Scientist: The surface this minibinder covers is mostly helical, with small nonpolar side chains lying among charged ones. The target is a hemerythrin domain-containing protein from a Planctomycetota bacterium.

The target sequence is MDAIQLLKRDHDQFRALLEKLEETSDRAIKARSALFHSLKAELVAHETIEEEILYPTMAEHRSAEDIVAHSYEEHHVIDVLLDELETLSFEDEAWSAKAHVLKENLEHHLEDEEEDLFPKALRLLSAEERADLGDEMEERQDEVLEAAVAHPHARVDKPR

The starting binder is NPIEDALEALLKENDMDPDELVFRFWLAFYRAIRDGDDDPSSEEAKEAFEEFLDAIIRVLKKLD

In silico complex, binder last:
């Protein structure tokens, strides 16, 4: 699969999940928890394949260095928000407000990639290179998701 | 709804953390979509994912 096509598919799924998650009430705690932990695991796996595979490849091109650096920082903001949502009680009044902040920041990040990073990847990388990256990213994504499945409550943000 | 029936059965028959069980169920669906669809970003794939989410939510709301 093309690397950019794989990432765009994940972006569509995140948008759908964020909408459903925001619609959960503080009375639907089990639904809220399960949706949140599925979103978190998918986001971490998505960020991992970008940070380990796509971003380093893009950063070899001088014209992409700044957008890649920006994308890493957007991931850090998202990771902090995910950990804060994990720390809050799911029935806390602040949970809904913070989930909305996560949605706003994640949607902004997805738009930044779709409008700037992905078009640049299409220009800088051949179709064959993107297919090879996509295969590697798909395998790595499966590994990360398999490792995460038994640890749904694990922290996301790491010391930089 | 076959998705709801399968998830309800799994939740009733397992002592596993519901978050872990739902996520394992999620991964099985995700892989089925990825492996069975020529265009996973198609409108059909998006609709299938939305229906899957709604089914999961309906089951989980019964636990609340």
């Amino acid at each position: 699969m093309d690397a950019i096509q794989l990432l765009k598919r994940d972006h569509d799924q995140f948008r759908a999940l964020l909408e459903k998650l925001e619609e959960t009430s503080d009375r639907a705690i089990k639904a809220r928890s399960a949706l949140f932990h599925s979103l978190k695991a998918e986001l971490v796996a998505h960020e991992t394949i970008e940070e380990e595979i796509l971003y380093p490849t893009m950063a070899e091109h001088r014209s992409a260095e700044d957008i890649v650096a920006h994308s890493y920082e957007e991931h850090h903001v998202i990771d902090v928000l995910l950990d804060e949502l994990e720390t809050l009680s799911f029935e806390d009044e602040a949970w809904s407000a913070k989930a909305h902040v996560l949605k706003e920041n994640l949607e902004h990040h997805l738009e930044d990639e779709e409008e700037d990073l992905f078009p640049k990847a299409l220009r800088l990388l051949s179709a064959e290179e993107r297919a090879d990256l996509g295969d590697e990213m798909e395998e790595r994504q499966d590994e990360v998701l398999e490792a995460a499945v038994a640890h749904p409550h694990a922290r996301v943000d790491k010391p930089r | 709804n076959p998705i709801e029936d399968a998830l309800e059965a799994l939740l009733k028959e397992n002592d596993m953390d519901p978050d872990e069980l739902v996520f394992r169920f999620w991964l099985a669906f995700y892989r089925a979509i990825r492996d069975g669809d020529d265009d996973p970003s198609s409108e059909e794939a998006k609709e299938a994912f939305e229906e899957f989410l709604d089914a999961i939510i309906r089951v989980l709301k019964k636990l609340d």

Colleague: The binder meets that surface mainly through its second and third helices. Every structure and binding outcome here is computed, not measured.

Scientist: Binder Asp19, in the second helix, hydrogen-bonds to target Ser33, His37 and the Ala34 backbone. Would the replacement D19S be worth keeping?

Colleague: No, predicted binding declines. Serine makes no lasting contact, probably because it is too short to bridge those partners.

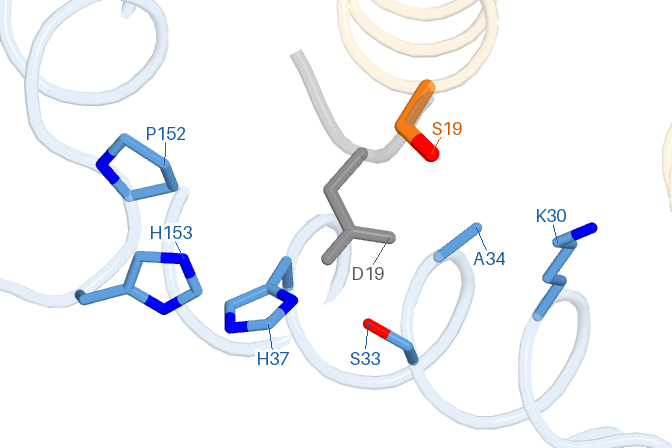
D19S near target Ser33, Ala34 and His37, with the old side chain gray, the new one orange and target residues blue. Only one of the repeated predictions is pictured each time, with dashes for its possible hydrogen bonds; the text follows the consensus of the predictions, so the two can differ.

Scientist: One turn along, binder Val22 rests against target Ala34. Does V22K lose or gain affinity?

Colleague: It loses a great deal of predicted affinity, and no reliable binding arrangement emerges. A long, charged lysine may not fit this close nonpolar contact.

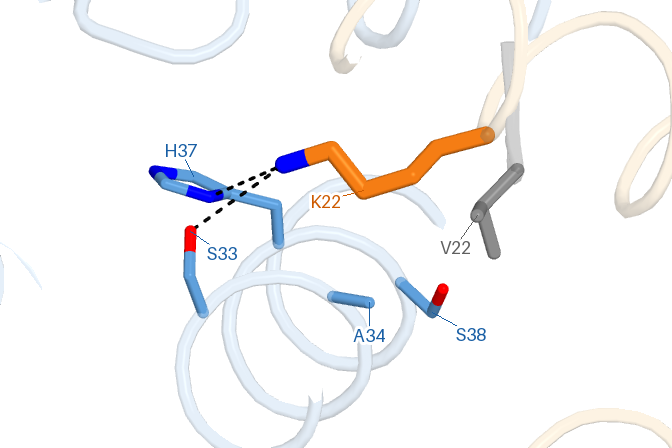
V22K near target Ala34, His37 and Ser38.

Scientist: In the third helix, binder Glu50 forms a salt bridge with target Lys20. Is binding enhanced by E50D?

Colleague: No, modelled binding is essentially unaltered. The shorter acid still reaches that lysine.

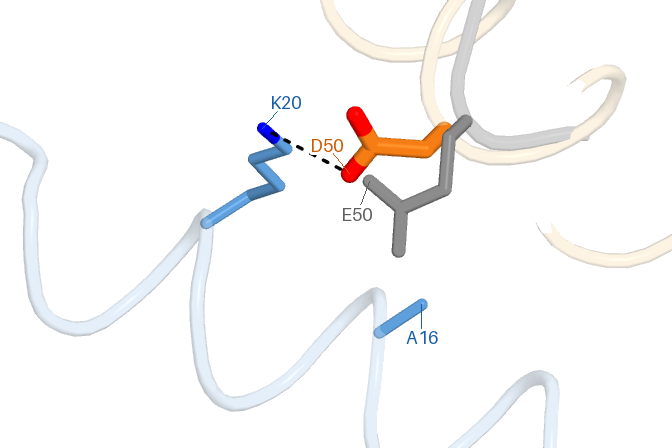
E50D beside target Ala16 and Lys20.

Scientist: Binder Phe49 lies against target Gln13 and Ala16. Does F49A damage the interface?

Colleague: Yes, binding is predicted to suffer. Alanine loses those contacts, and binder Trp26 parts from target Leu17 and Ser38. Removing so much bulk probably leaves a gap.

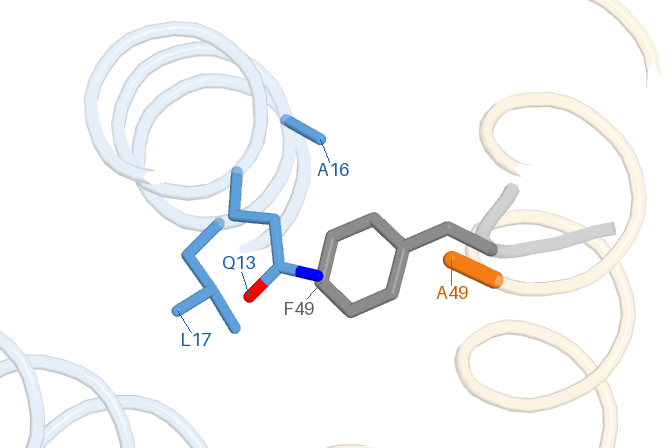
F49A facing target Gln13, Ala16 and Leu17.

Scientist: Binder Pro40, in a loop, touches target Arg9. Is P40M worth adopting?

Colleague: Not especially; predicted binding barely changes. Methionine only grazes that arginine, so the proline's contact seems dispensable.

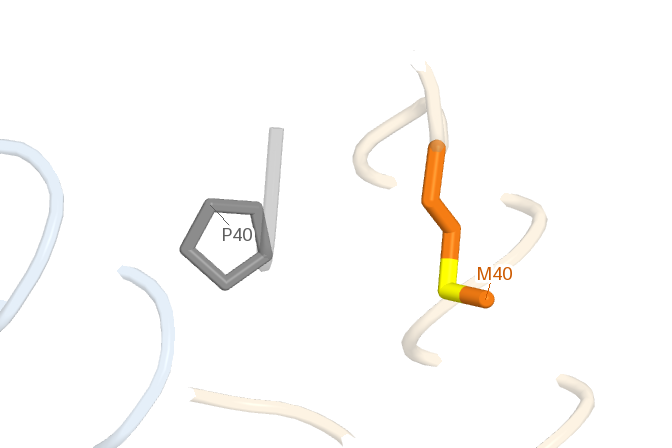
P40M, with the old binder overlaid on the new pose and no target residue near enough to draw.

Scientist: Binder Arg24 touches target Val149. Near the binder's end, Leu60 meets target Ala31, while Leu63 touches target Lys30 and makes a backbone hydrogen bond to it. Does R24K+L60I+L63Y gain or lose?

Colleague: It loses predicted affinity. The isoleucine reaches target Lys30 and Ala31, but the lysine and tyrosine hardly meet their partners, and binder Asp19 loses two hydrogen bonds. No single replacement can be blamed.

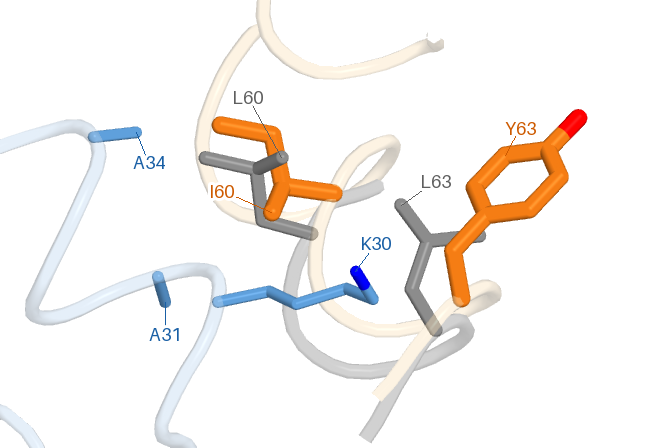
L60I+L63Y near target Lys30, Ala31 and Ala34.

Scientist: Back at binder Glu50, paired with target Lys20, does E50M enhance binding?

Colleague: No, computed binding stays about level. Methionine lies against target Ala16 and Lys20, so nonpolar contact can apparently stand in for the salt bridge.

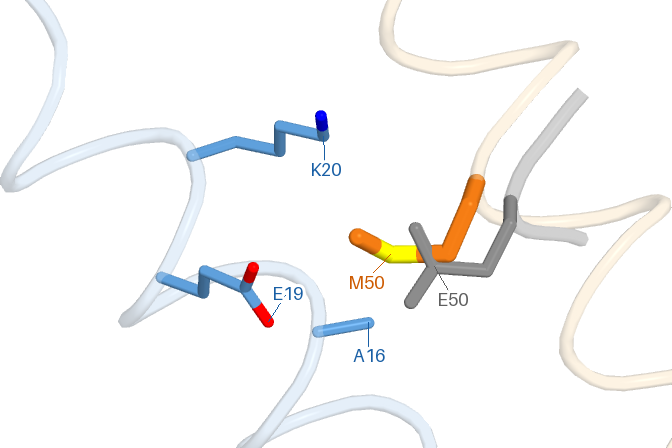
E50M near target Ala16, Glu19 and Lys20.

Scientist: Binder Tyr30, in the second helix, hydrogen-bonds to target Arg9 and Gln141 and touches Gln13. Does Y30R harm the interface?

Colleague: No, it is predicted to benefit binding, and this design becomes the running best. Arginine forms salt bridges with target Glu42 and Asp142, keeps the Gln141 bond and touches Leu145. Those attractions plausibly outweigh the nearby positive charge of target Arg9.

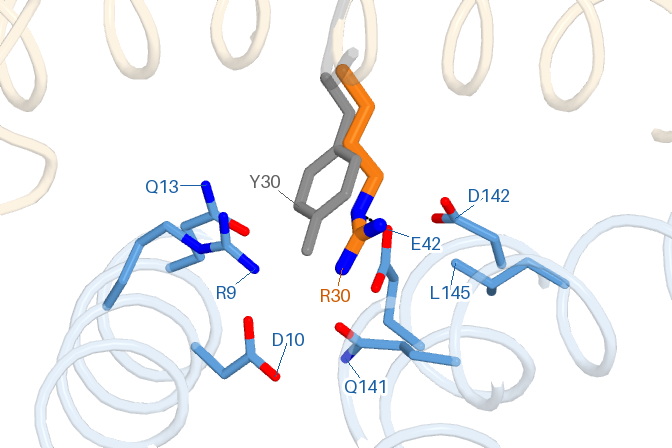
Y30R among target Arg9, Glu42, Gln141 and Asp142.

Scientist: Binder Lys61, late in the third helix, touches target Ala28. Is K61D worth keeping?

Colleague: Not especially; modelled binding hardly moves. Aspartate only brushes target Ala28 and Ala31, which offer no charged partner to either residue.

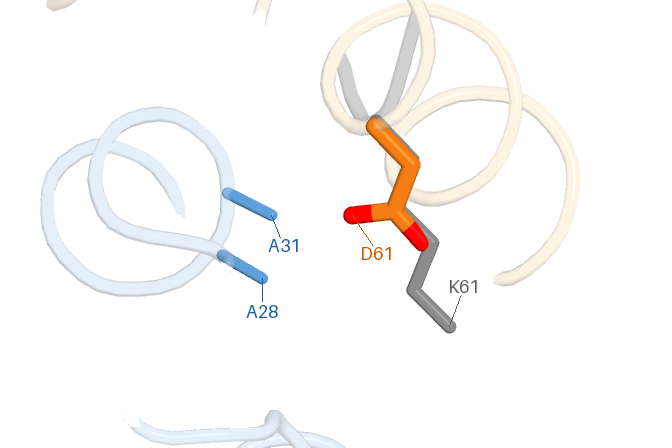
K61D near target Ala28 and Ala31.

Scientist: Binder Arg30 has its two salt bridges, Leu53 touches target Ala16, Leu17 and Lys20, and Ile57 touches target Lys20 and Leu35. Does R30M+L53I+I57V lose or gain affinity?

Colleague: Neither, by prediction, so the running best stands. Methionine gives up the salt bridges, isoleucine loses target Ala16 and valine keeps only target Leu35. The contacts don't explain why this costs so little.

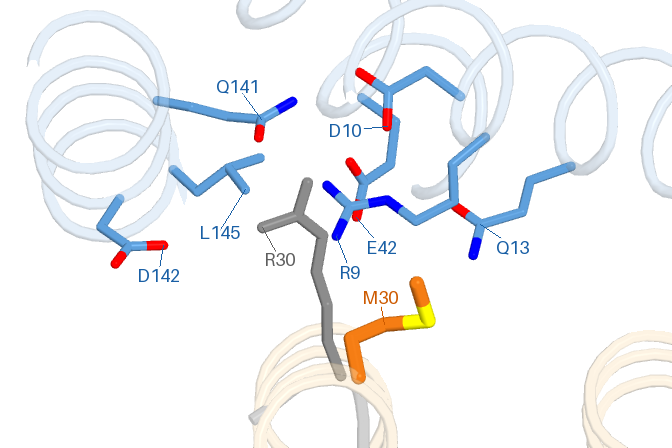
R30M near target Arg9, Gln13, Glu42 and Asp142.

Scientist: Binder Phe49 now touches target Gln13, Ala16 and Leu17. Is binding enhanced by F49L?

Colleague: No, it is expected to stay much the same. Leucine keeps the first two contacts, suggesting that this spot needs some bulk but no aromatic ring.

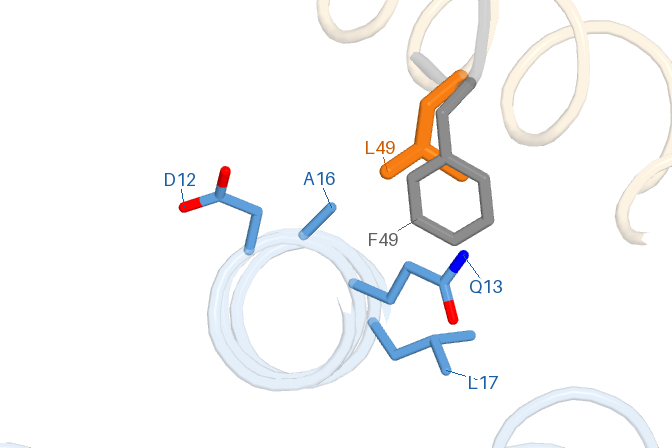
F49L facing target Gln13, Ala16 and Leu17.

Scientist: Binder Glu20, in the second helix, touches target Ala150. Does E20Y damage the interface?

Colleague: Yes, predicted binding suffers. Tyrosine meets target Val149 instead, and binder Asp19 loses touch with target Pro152. The large ring may sit awkwardly at this edge.

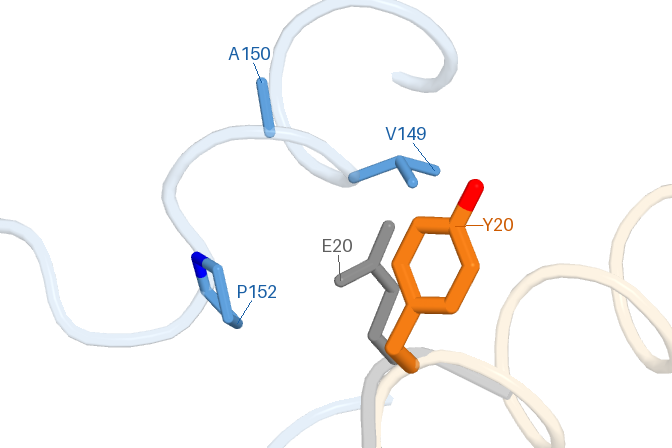
E20Y near target Val149, Ala150 and Pro152.

Scientist: With binder Phe49 still against target Gln13, Ala16 and Leu17, would F49R be worth keeping?

Colleague: Yes, predicted binding improves, making this the running best. Arginine touches target Asp12, Gln13 and Ala16. Its long stem probably supplies bulk while its charge suits the acid, though no salt bridge appears. The gain comes even as binder Arg30 loses its links to target Gln141 and Asp142.

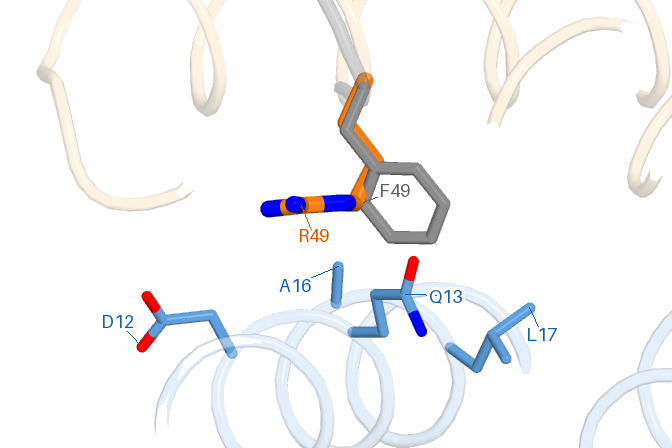
F49R facing target Asp12, Gln13 and Ala16.

Scientist: From that binder Arg49, lying along target Asp12, Gln13 and Ala16, does R49Y lose or gain?

Colleague: It loses modelled affinity. Tyrosine keeps target Gln13 and Ala16 but misses Asp12, and binder Glu50 loses its salt bridge. That fits a preference for positive charge near target Asp12.

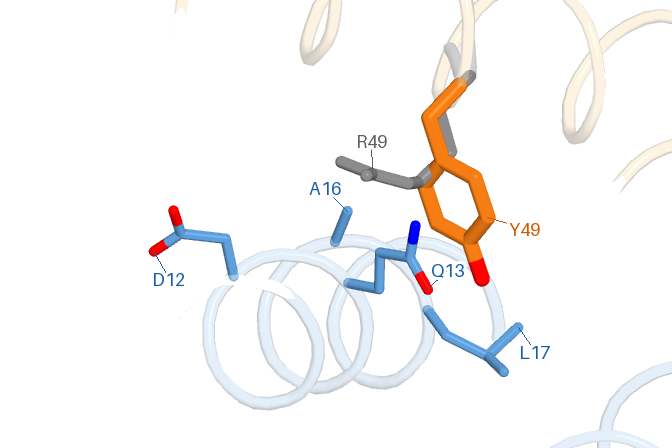
R49Y facing target Asp12, Gln13 and Ala16.

Scientist: Binder Trp26, in the second helix, touches target Gln13 and Leu17 and hydrogen-bonds to Glu42. Does W26V enhance binding?

Colleague: No, predicted binding is essentially unchanged, although valine scarcely reaches the target. New contacts from binder Phe23 and Arg30 may compensate. The tryptophan stays.

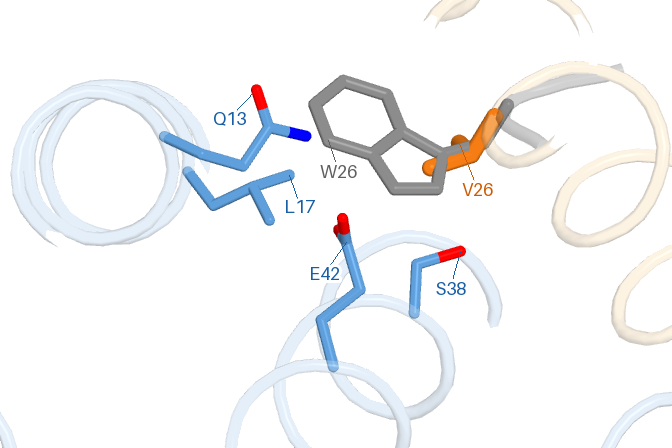
W26V near target Gln13, Leu17, Ser38 and Glu42.

Scientist: Binder Glu20 touches target Val149 and Ala150, Ala45 in the third helix has no stable partner, and Arg49 meets target Asp12, Gln13 and Ala16. Does E20Q+A45R+R49Y hurt the interface?

Colleague: No, binding is predicted to benefit, and all three enter the running best. Glutamine hydrogen-bonds to the target Val149 backbone. Binder Arg45 forms a salt bridge with target Asp12 despite lying close to Arg9, and the tyrosine touches target Asp12 and Gln13. Since R49Y alone fared worse, the new arginine may take over the supply of positive charge, but its share cannot be separated from the glutamine's.

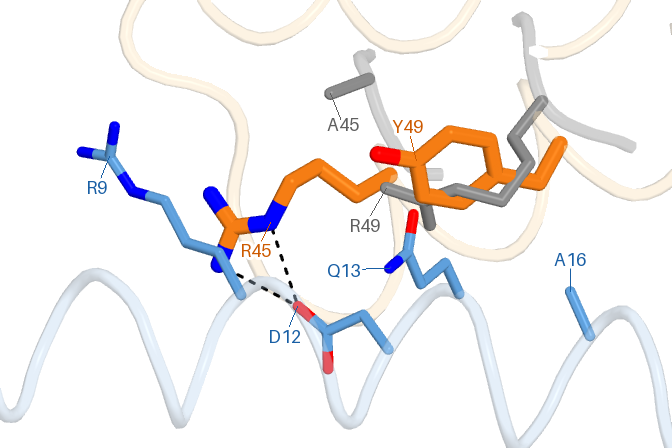
R49Y+A45R near target Arg9, Asp12, Gln13 and Ala16.

Scientist: Binder Phe23 touches target Ser38, Ala41, Leu145, Ala148 and Val149. Binder Leu53 meets target Ala16, Leu17 and Lys20, and binder Asp54 forms a salt bridge with that lysine. Is F23I+L53F+D54S worth adopting?

Colleague: Yes, computed binding improves, and it becomes the running best. Isoleucine touches target His37, Ala41 and Val149, phenylalanine spans target Leu17, Lys20, Leu35 and Ser38, and serine hydrogen-bonds to target Lys20. Moving bulk from one helix to the other may improve the fit, but the credit belongs to the set.

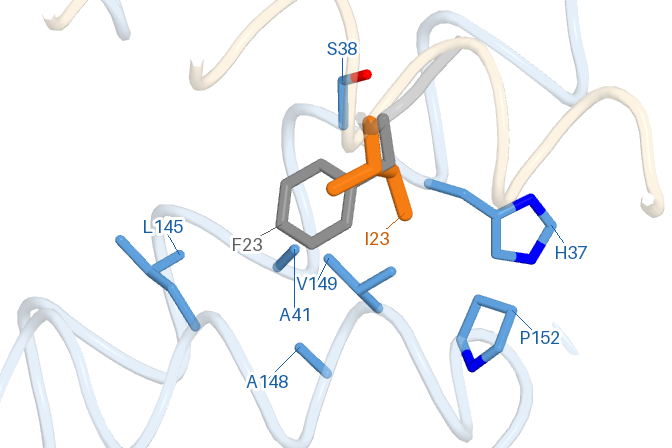
F23I near target His37, Ala41, Leu145 and Val149.

Scientist: The binder's terminal Asp64 touches target Ala28, bonds to the backbone of Ile29 and Lys30, and forms a salt bridge with Lys30. Does D64Q lose or gain affinity?

Colleague: Neither gain nor loss is predicted. Glutamine keeps those backbone bonds and adds one to target Arg27, perhaps offsetting the lost salt bridge.

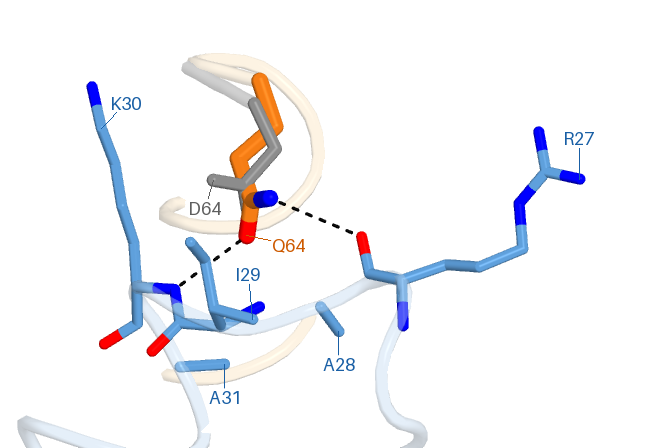
D64Q beside target Arg27, Ala28, Ile29 and Lys30.

Scientist: Binder Lys61 still touches target Ala28. In this background, is binding enhanced by K61D?

Colleague: No, predicted binding is again about the same. Aspartate skims target Ala28 and Ala31, so this position seems to contribute little.

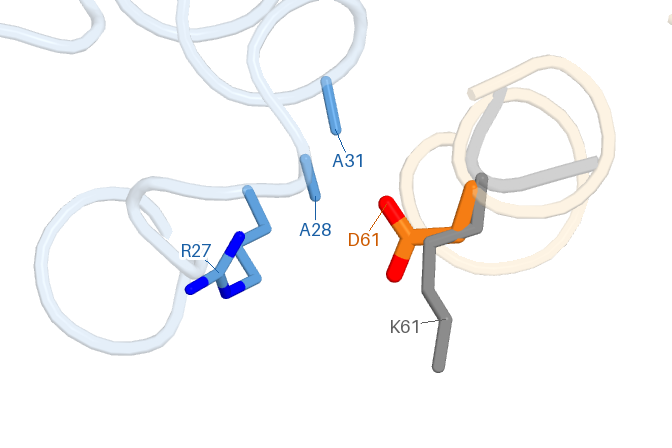
K61D near target Arg27, Ala28 and Ala31.

Scientist: Which design is best overall?

Colleague: The one carrying E20Q+F23I+Y30R+A45R+F49Y+L53F+D54S. It is predicted to bind far better than the start, with a confidently modelled interface.

Its sequence is NPIEDALEALLKENDMDPDQLVIRFWLAFRRAIRDGDDDPSSEERKEAYEEFFSAIIRVLKKLD

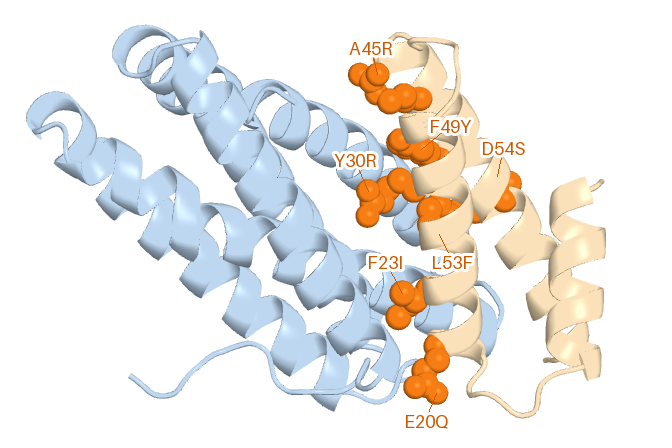
The final complex, with the target pale blue, the binder pale orange and side chains that differ from the start as orange spheres.

Scientist: So what does this target want from a binder?

Colleague: The predictions favor aspartate at binder position 19, bonding to target Ser33, Ala34 and His37, and a compact nonpolar residue such as valine at 22. They favor arginine at 30, facing target Glu42, although methionine is tolerated alongside other replacements. Near target Asp12 they favor a sizeable side chain at 49 and a positive charge, supplied from 49 or, in combination, from 45.

Glutamine at binder position 20, isoleucine at 23, phenylalanine at 53 and serine at 54 are supported only as parts of groups. Binder positions 26, 40, 50, 61 and 64 tolerate the replacements tried. The predictions argue against serine at 19, tyrosine at 20, alanine at 49 and, most strongly, lysine at 22.